Student: The starting design is an antibody Fv with these chains: VH: DVQLVESGGGLVQPGGSRKLSCAASGFTFSDHIMHWVRQAPEMGLEWVAYILPDIDYTYYGDTVKGRFTISRDNPKNTLFLQMTSLRSEDTAMYYCARDADFLSSPDYPLDYWGQGTSVTVSS VL: NIMLTQSPSSLAVSAGERVTMSCKSTQSLYSSKYKKNRLAWYQQKPGQSPKLLIYWASNRDSGVPDRFTGSGSGTDFTLTINSVQPEDLAVYYCHQLWEPQTFGGGTKLEIK

Its target is a DnaJ family molecular chaperone from the Rhizobium/Agrobacterium group, possibly just one domain: MDLQRRKLKVLEAKAFETLDLSPDATPEEIRSRYKQRLKMHHPDANHGERNSEDELRASIDAHKILKLNGFC

Computed backbone of the complex, before any changes:
Amino acid sequence: MDLQRRKLKVLEAKAFETLDLSPDATPEEIRSRYKQRLKMHHPDANHGERNSEDELRASIDAHKILKLNGFC
Amino acid sequence: DVQLVESGGGLVQPGGSRKLSCAASGFTFSDHIMHWVRQAPEMGLEWVAYILPDIDYTYYGDTVKGRFTISRDNPKNTLFLQMTSLRSEDTAMYYCARDADFLSSPDYPLDYWGQGTSVTVSS
Amino acid sequence: NIMLTQSPSSLAVSAGERVTMSCKSTQSLYSSKYKKNRLAWYQQKPGQSPKLLIYWASNRDSGVPDRFTGSGSGTDFTLTINSVQPEDLAVYYCHQLWEPQTFGGGTKLEIK
Repeated sequence: MDLQRRKLKVLEAKAFETLDLSPDATPEEIRSRYKQRLKMHHPDANHGERNSEDELRASIDAHKILKLNGFC
Repeated sequence: DVQLVESGGGLVQPGGSRKLSCAASGFTFSDHIMHWVRQAPEMGLEWVAYILPDIDYTYYGDTVKGRFTISRDNPKNTLFLQMTSLRSEDTAMYYCARDADFLSSPDYPLDYWGQGTSVTVSS
Repeated sequence: NIMLTQSPSSLAVSAGERVTMSCKSTQSLYSSKYKKNRLAWYQQKPGQSPKLLIYWASNRDSGVPDRFTGSGSGTDFTLTINSVQPEDLAVYYCHQLWEPQTFGGGTKLEIK
């Protein structure tokens, strides 16, 4: 079993979960949900809430993983 | 090799305006969050702003919010800082800095910095 | 806002000596989601821009000599230089990456 291949599959699944999307989501659905999450977790809107800052970074990470792997 | 080269600094009167540029090369500029950080001789390092790579999404430090605008031109690999209503407290060396690749460093430190451009606000 | 206090503000040591410097934050820098502390260390040599040394409190950046060690968690962090070299003359800054980001006041290291 290829550990690197399983890790990449885990990261992709986590990325879809972070964005609350099915792996069947279209590129447009992924981009739209990403923009929605960025707006939701903007530091100006959240007054220093640390959970929201973690979700902001998670959303950025999730989008980059899906983009680099061809889902969007 | 990653390179960041700032320009556009100089002497400015209080209340004036200035636009700084940062030319990037040696990496895929459009994939990185980019930052401005400034350093006053007696006040140390102060984070100024960041901008996300593929969305018009910005965040500013409290001392510059409403006066400074960060922007980028991805096709030209250039980052900008438009400064207005300048004050003596804005006198500093201004650095452009790259947010690290999240796949190699998910904590997003500033892994490359330019050499800086100096802004002096004096009457 | 999270404030960082570095100590000492300056120190002078002979080459080959072990140096320890402190960075303390007013709030925990630990992210439970990432299981990492959002803290970095930078070296700024005279006349140069800052250079990344340590990220996630303890991970050396590529090309950083292994004499540099970051440690600590939560609110208390330490940068250690095991055997100081003449080229280590610099100001060392800690940096917290919660928002808004802030830097410590720096520790100036001189070599006698």

How does the antibody sit?

Tutor: All structures and outcomes here are computed predictions, so real binding may differ. Numbering is sequential along each chain; H: and L: mark the heavy and light chains, and target residues have no prefix.

The antibody covers a mostly helical surface. In CDR-H2, H:Leu52, H:Ile55 and H:Tyr57 gather around Leu38. H:Asp31 and H:Asp54 form salt bridges with Lys67, while CDR-H3 pairs aspartates with Arg57 and Lys64. The light chain mainly meets Arg50 and the acidic run of Glu53, Asp54 and Glu55.

Student: What happens with H:Y59F/L:S31N/L:K33E/L:Y34W?

Tutor: Originally, H:Tyr59 rests against Pro43 and Asp44, L:Ser31 hydrogen-bonds to Asp54, L:Lys33 pairs with Glu55, and L:Tyr34 bonds to the Ala58 backbone. The design ranks far lower than the start. Its placement is uncertain; the new glutamate may be repelled by the acidic run, but no single change can be blamed.

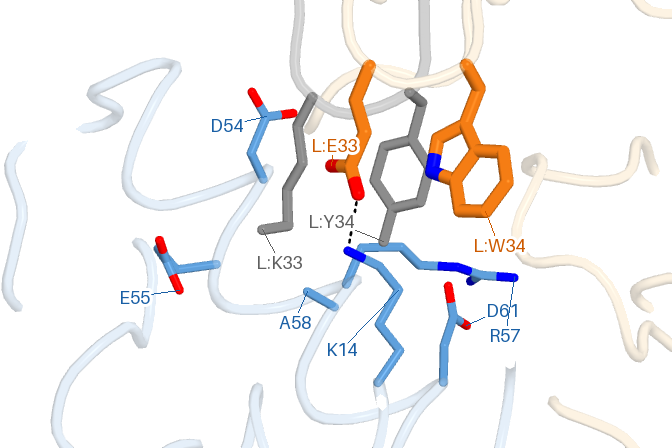
L:Y34W and L:K33E near Asp54, Glu55 and Ala58, with old side chains gray, new ones orange and target residues blue. Throughout, dashed lines are the polar contacts of just the one model drawn; the description keeps to bonds found in a majority of the models.

Student: And H:D31L alone?

Tutor: H:Asp31 makes a salt bridge with Lys67. With leucine, the design is predicted to bind more weakly. No reliable pose emerges, though losing a negative charge beside lysine is a plausible cost.

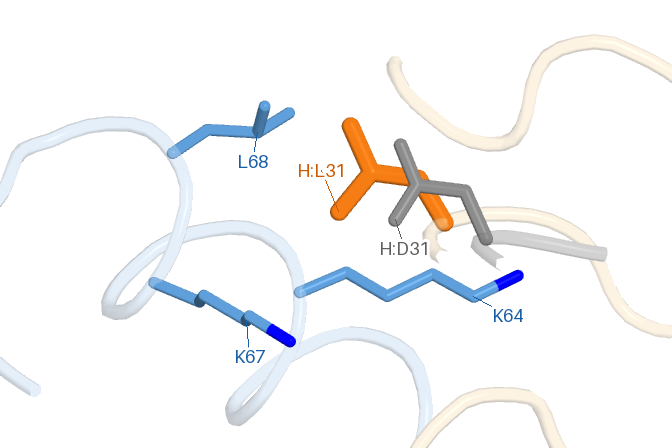
H:D31L beside Lys64, Lys67 and Leu68.

Student: How about H:Y57F/H:Y59D/H:D101P/L:K33Y?

Tutor: H:Tyr57 lies against Leu38, His42 and Leu56, and H:Tyr59 against Pro43 and Asp44. H:Asp101 pairs with Lys64, and L:Lys33 with Glu55. The calculation disfavors the combination and leaves its pose unresolved. Removing those charge pairs could hurt, as could putting aspartate near Asp44.

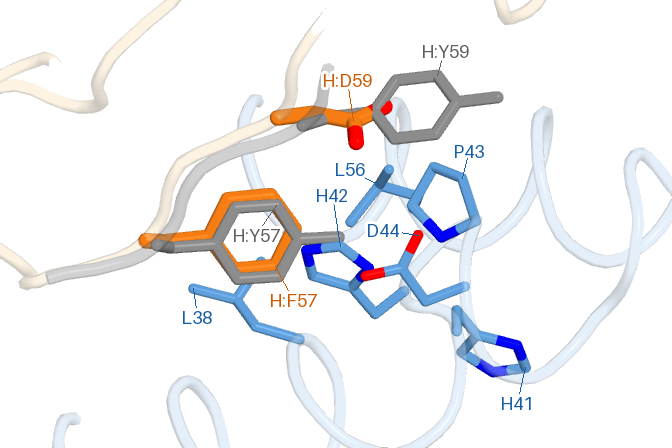
H:Y57F and H:Y59D with Leu38, His42, Pro43 and Asp44.

Student: What does H:I33L do?

Tutor: H:Ile33 touches Ile60. The design ranks about level with the start, so the change is not kept. Leucine makes the same contact, suggesting that either hydrophobic shape fits.

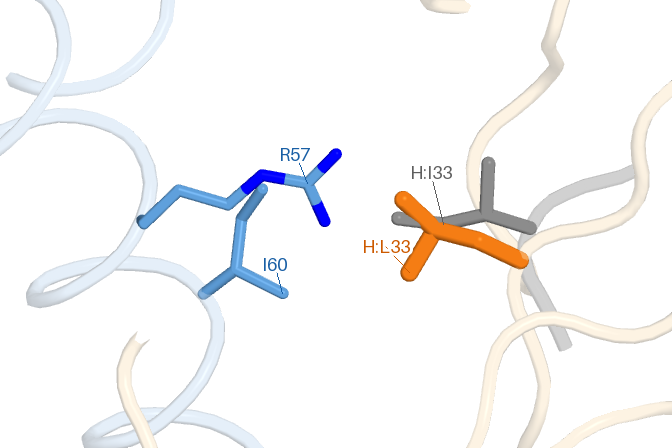
H:I33L next to Arg57 and Ile60.

Student: What about H:D54L/H:Y57G/H:T58I/L:R38K?

Tutor: H:Asp54 pairs with Lys67, H:Tyr57 covers the Leu38 patch, H:Thr58 has a backbone hydrogen bond with His42, and L:Arg38 pairs with the target's Asp54. This set is expected to reduce affinity greatly. Without a dependable pose, I can only suspect the lost ring and negative charge.

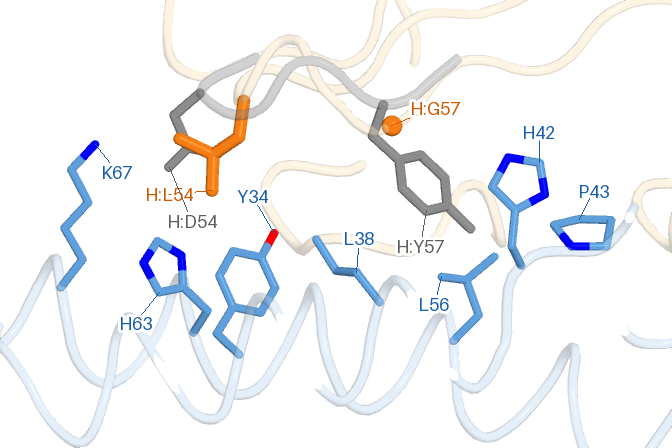
H:Y57G and H:D54L laid onto the earlier design's pose, near Leu38, His42, Leu56 and Lys67.

Student: And L:Y34F?

Tutor: L:Tyr34 hydrogen-bonds to the Ala58 backbone. The phenylalanine version is predicted to bind more tightly and becomes the best design so far. Its ring lies against Asp54 and Ala58, so in this setting packing may more than repay the lost bond.

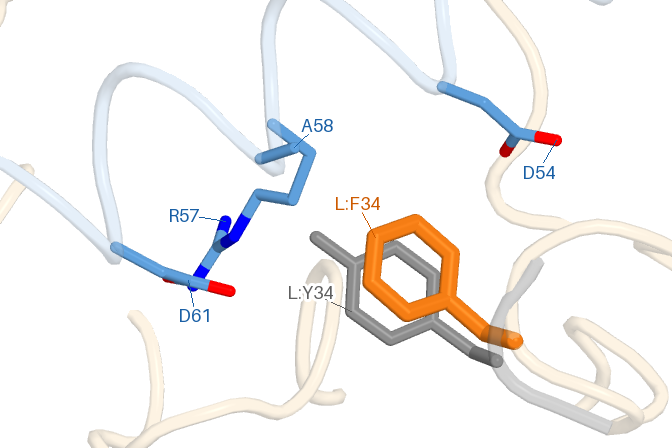
L:Y34F among Asp54, Arg57, Ala58 and Asp61.

Student: Building on that, what does H:Y59R do?

Tutor: H:Tyr59 contacts Pro43 and Asp44. Predicted affinity is essentially unchanged, and tyrosine stays. Arginine still leans on Pro43, perhaps through its long hydrocarbon stem. L:Lys33 gains packing against Glu55, while some heavy-chain contacts disappear, including the bond from H:Thr58 to His42.

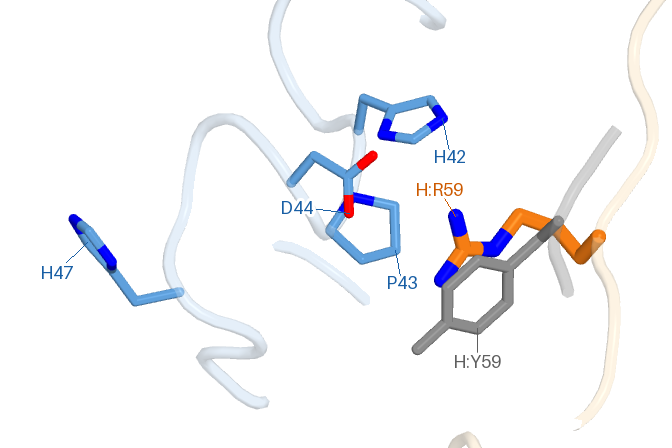
H:Y59R near His42, Pro43 and Asp44.

Student: How does H:Y57E/H:S104Q/L:S31Y/L:S32F fare?

Tutor: H:Tyr57 sits on Leu38, His42 and Leu56, while H:Ser104 grazes Leu11, Asp61 and Ile65. L:Ser31 bonds to Asp54, which L:Ser32 only brushes. The design is computed to be highly unfavorable, with no trustworthy placement. A charge on the leucine patch or crowding in CDR-L1 could contribute.

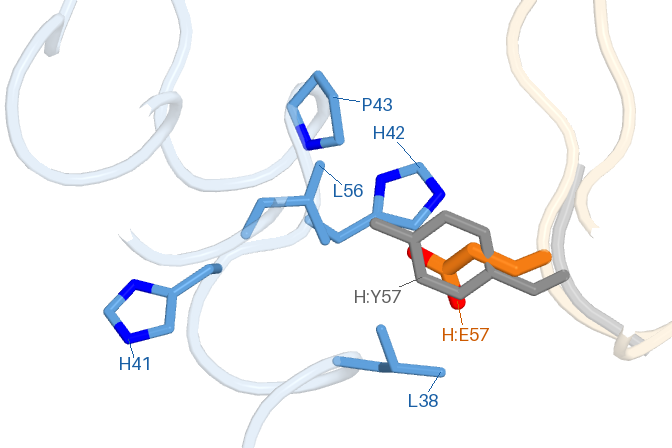
H:Y57E laid onto the earlier design's pose, beside Leu38, His42, Pro43 and Leu56.

Student: What about L:R38H?

Tutor: L:Arg38 forms a salt bridge with the target's Asp54. The ranking hardly moves, and arginine is retained. Histidine hydrogen-bonds to the same aspartate, and H:Tyr57 gains a bond to the Leu38 backbone, which together may offset the lost charge pair.

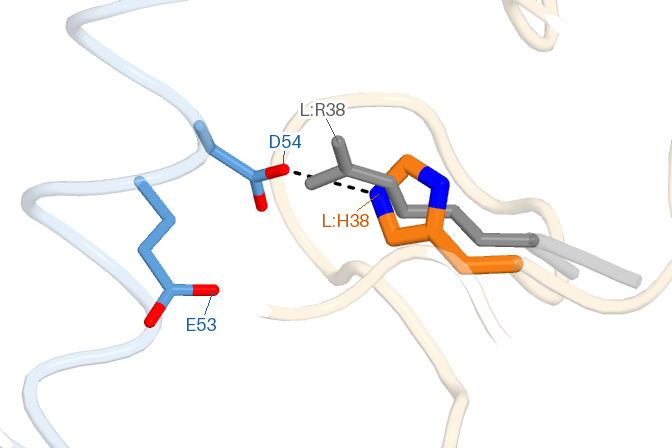
L:R38H facing Glu53 and Asp54.

Student: And H:L52D?

Tutor: H:Leu52 nestles against Leu38 and Ile60. With aspartate, binding is predicted to be much weaker. The new residue hydrogen-bonds to the target's Tyr34, and H:Asp54 to His63, but H:Ile55 loses Lys35 and Leu38, and H:Asp31 loses its salt bridge. The new polar bonds probably cannot repay putting a charge on a hydrophobic patch.

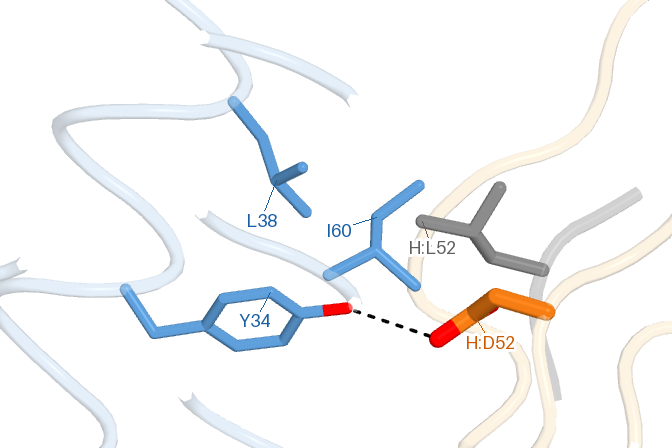
H:L52D with the target's Tyr34, Leu38 and Ile60.

Student: What happens with H:Y50R?

Tutor: H:Tyr50 only skims Pro43 and Leu56. The calculation strongly disfavors this change. Arginine lands near Arg57, where like charges probably repel. H:Tyr57 also loses Leu56, and both H:Tyr59 and H:Lys65 lose Asp44, so even a marginal contact position can matter to its neighbors.

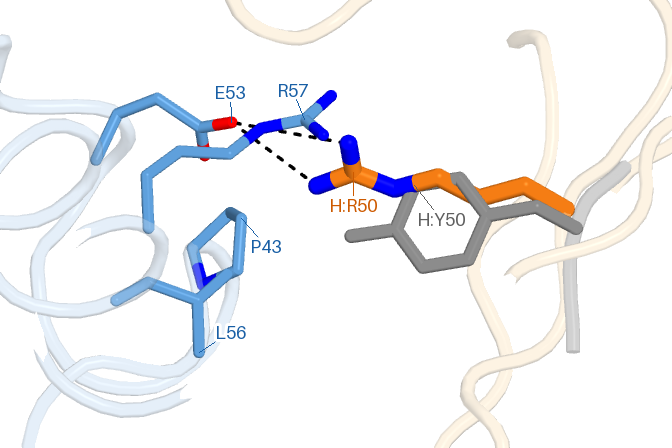
H:Y50R near Pro43, Glu53, Leu56 and Arg57.

Student: What does L:K33Y do by itself?

Tutor: L:Lys33 lies along Asp54 and pairs with Glu55. The design ranks lower than the best so far. Tyrosine contacts Asp54 and Ala58 but cannot form the salt bridge, suggesting that this acidic edge prefers a positive charge to a ring.

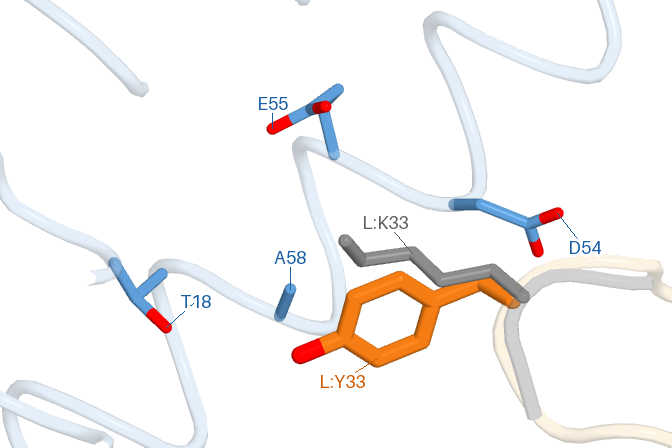
L:K33Y beside Asp54, Glu55 and Ala58.

Student: And H:Y50M/H:T58N/H:D101Y/H:P106D?

Tutor: H:Tyr50 lightly touches Pro43 and Leu56, as H:Pro106 does Arg57. H:Thr58 has its backbone bond with His42, and H:Asp101 pairs with Lys64. A large drop in affinity is expected. The pose is too uncertain to explain it, although the missing partner for Lys64 is one candidate.

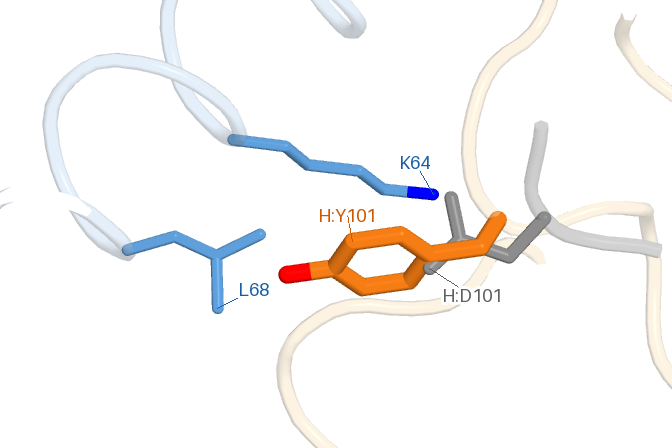
H:D101Y next to Lys64 and Leu68.

Student: How about H:Y57G alone?

Tutor: H:Tyr57 spans Leu38, His42 and Leu56. The glycine design ranks far lower. It has no stable target contact at that position, and other contacts go too, including H:Ile55 with Lys35 and H:Tyr59 with Asp44. The ring likely both covers the patch and steadies the loop.

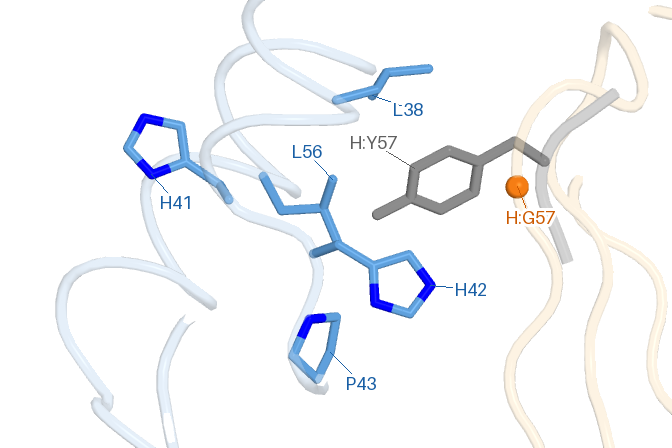
H:Y57G with Leu38, His42, Pro43 and Leu56.

Student: What about L:P100I?

Tutor: L:Pro100 just reaches His47. Isoleucine is computed to be unfavorable and makes no lasting target contact. Arg50 loses packing with L:Ile2 and a backbone bond with L:Glu99, though it gains one with L:Ser28. Proline may help by holding CDR-L3 in shape.

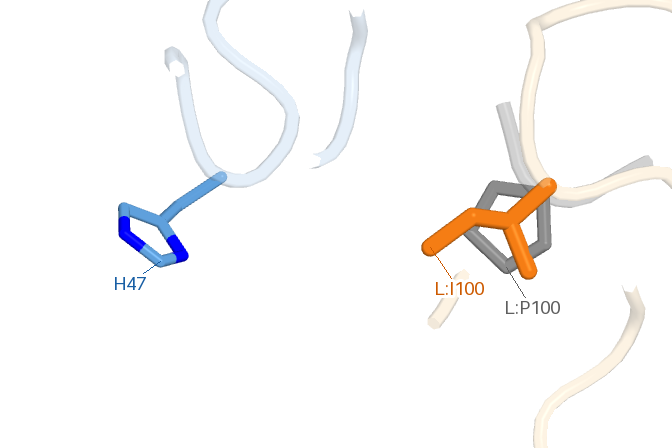
L:P100I near His47.

Student: And H:Y57F by itself?

Tutor: Again, H:Tyr57 rests on Leu38, His42 and Leu56. This change is expected to enhance affinity, and it joins L:Y34F in the best design so far. Phenylalanine keeps those contacts and adds Pro43, while H:Tyr108 gains packing against Asp61. The largely nonpolar patch seems to prefer a ring without a hydroxyl. The earlier combination containing H:Y57F therefore probably suffers from its other changes.

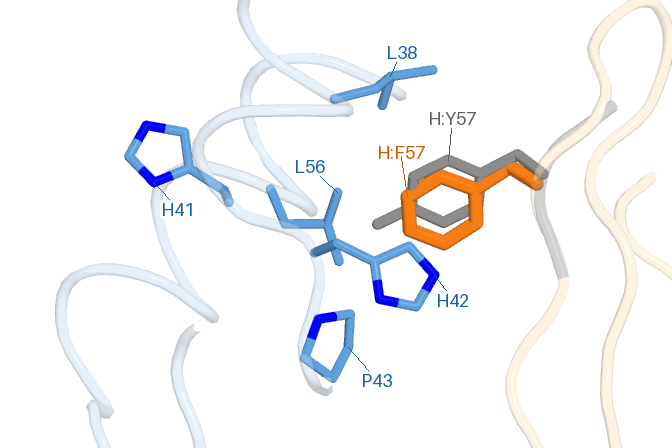
H:Y57F among Leu38, His42, Pro43 and Leu56.

Student: From there, what does H:I55V/H:P106G/H:Y108Q/L:F34Y do?

Tutor: H:Ile55 contacts Lys35 and Leu38. H:Pro106 brushes Arg57 and Asp61, while H:Tyr108 lies against both and bonds to Asp61. L:Phe34 rests on Asp54 and Ala58. The calculation favors this design, and all four changes are carried forward.

H:Val55 keeps the same partners, H:Gly106 makes a backbone hydrogen bond with Asp61, and H:Gln108 only grazes Arg57. L:Tyr34 touches Asp54 and regains its bond to the Ala58 backbone. Glycine may let CDR-H3 settle closer, but no change can be credited alone, and the return to tyrosine could be either a help or a cost.

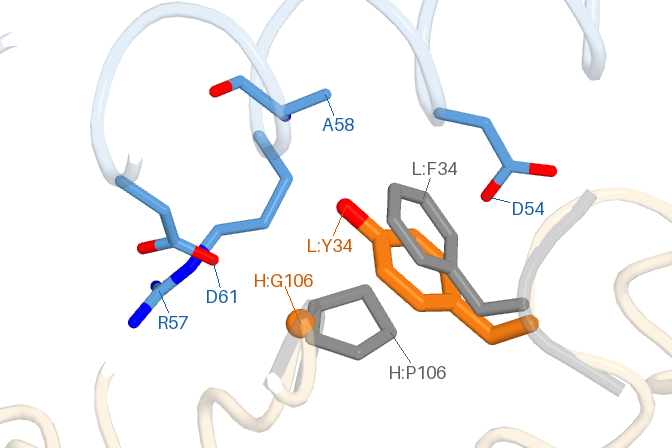
L:F34Y and H:P106G near Asp54, Arg57, Ala58 and Asp61.

Student: What does H:I33L do in this setting?

Tutor: H:Ile33 still touches Ile60. The design ranks about the same, so isoleucine stays. Leucine again preserves the contact, suggesting that the two are interchangeable here.

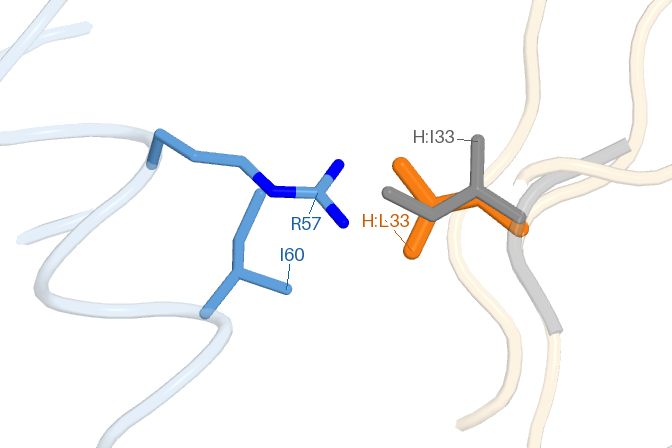
H:I33L beside Arg57 and Ile60.

Student: Which design is best overall?

Tutor: It carries H:I55V/H:Y57F/H:P106G/H:Y108Q, with the light chain back at its starting sequence. It is predicted to bind much more tightly than the start, and its interface is modelled with confidence.

Its chains are: VH: DVQLVESGGGLVQPGGSRKLSCAASGFTFSDHIMHWVRQAPEMGLEWVAYILPDVDFTYYGDTVKGRFTISRDNPKNTLFLQMTSLRSEDTAMYYCARDADFLSSGDQPLDYWGQGTSVTVSS VL: NIMLTQSPSSLAVSAGERVTMSCKSTQSLYSSKYKKNRLAWYQQKPGQSPKLLIYWASNRDSGVPDRFTGSGSGTDFTLTINSVQPEDLAVYYCHQLWEPQTFGGGTKLEIK

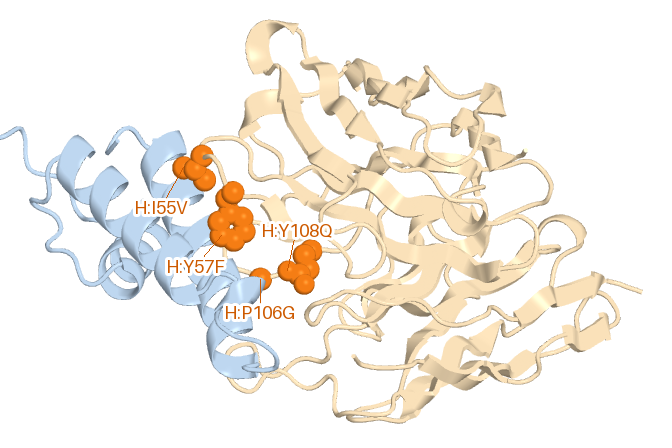
The whole final complex, with the target pale blue, the binder pale orange and side chains that differ from the start as orange spheres.

Student: So what does this target want from a binder?

Tutor: The predictions favor nonpolar cover over Leu38, Pro43, Leu56 and Ile60. That means a ring at H:57, preferably phenylalanine, leucine at H:52, and isoleucine or leucine at H:33. H:Val55, H:Gly106 and H:Gln108 are supported only as part of a group.

Around that patch, they favor complementary charges. The best design keeps H:Asp54, H:Asp99 and H:Asp101 facing Lys67, Arg57 and Lys64, with H:Asp31 near the lysines. Opposite the acidic run, lysine is preferred to tyrosine at L:33, while L:38 accepts arginine or histidine. Either tyrosine or phenylalanine can serve at L:34.

They disfavor aspartate at H:52, glycine at H:57, arginine at H:50 beside Arg57, leucine at H:31 and isoleucine in place of L:Pro100.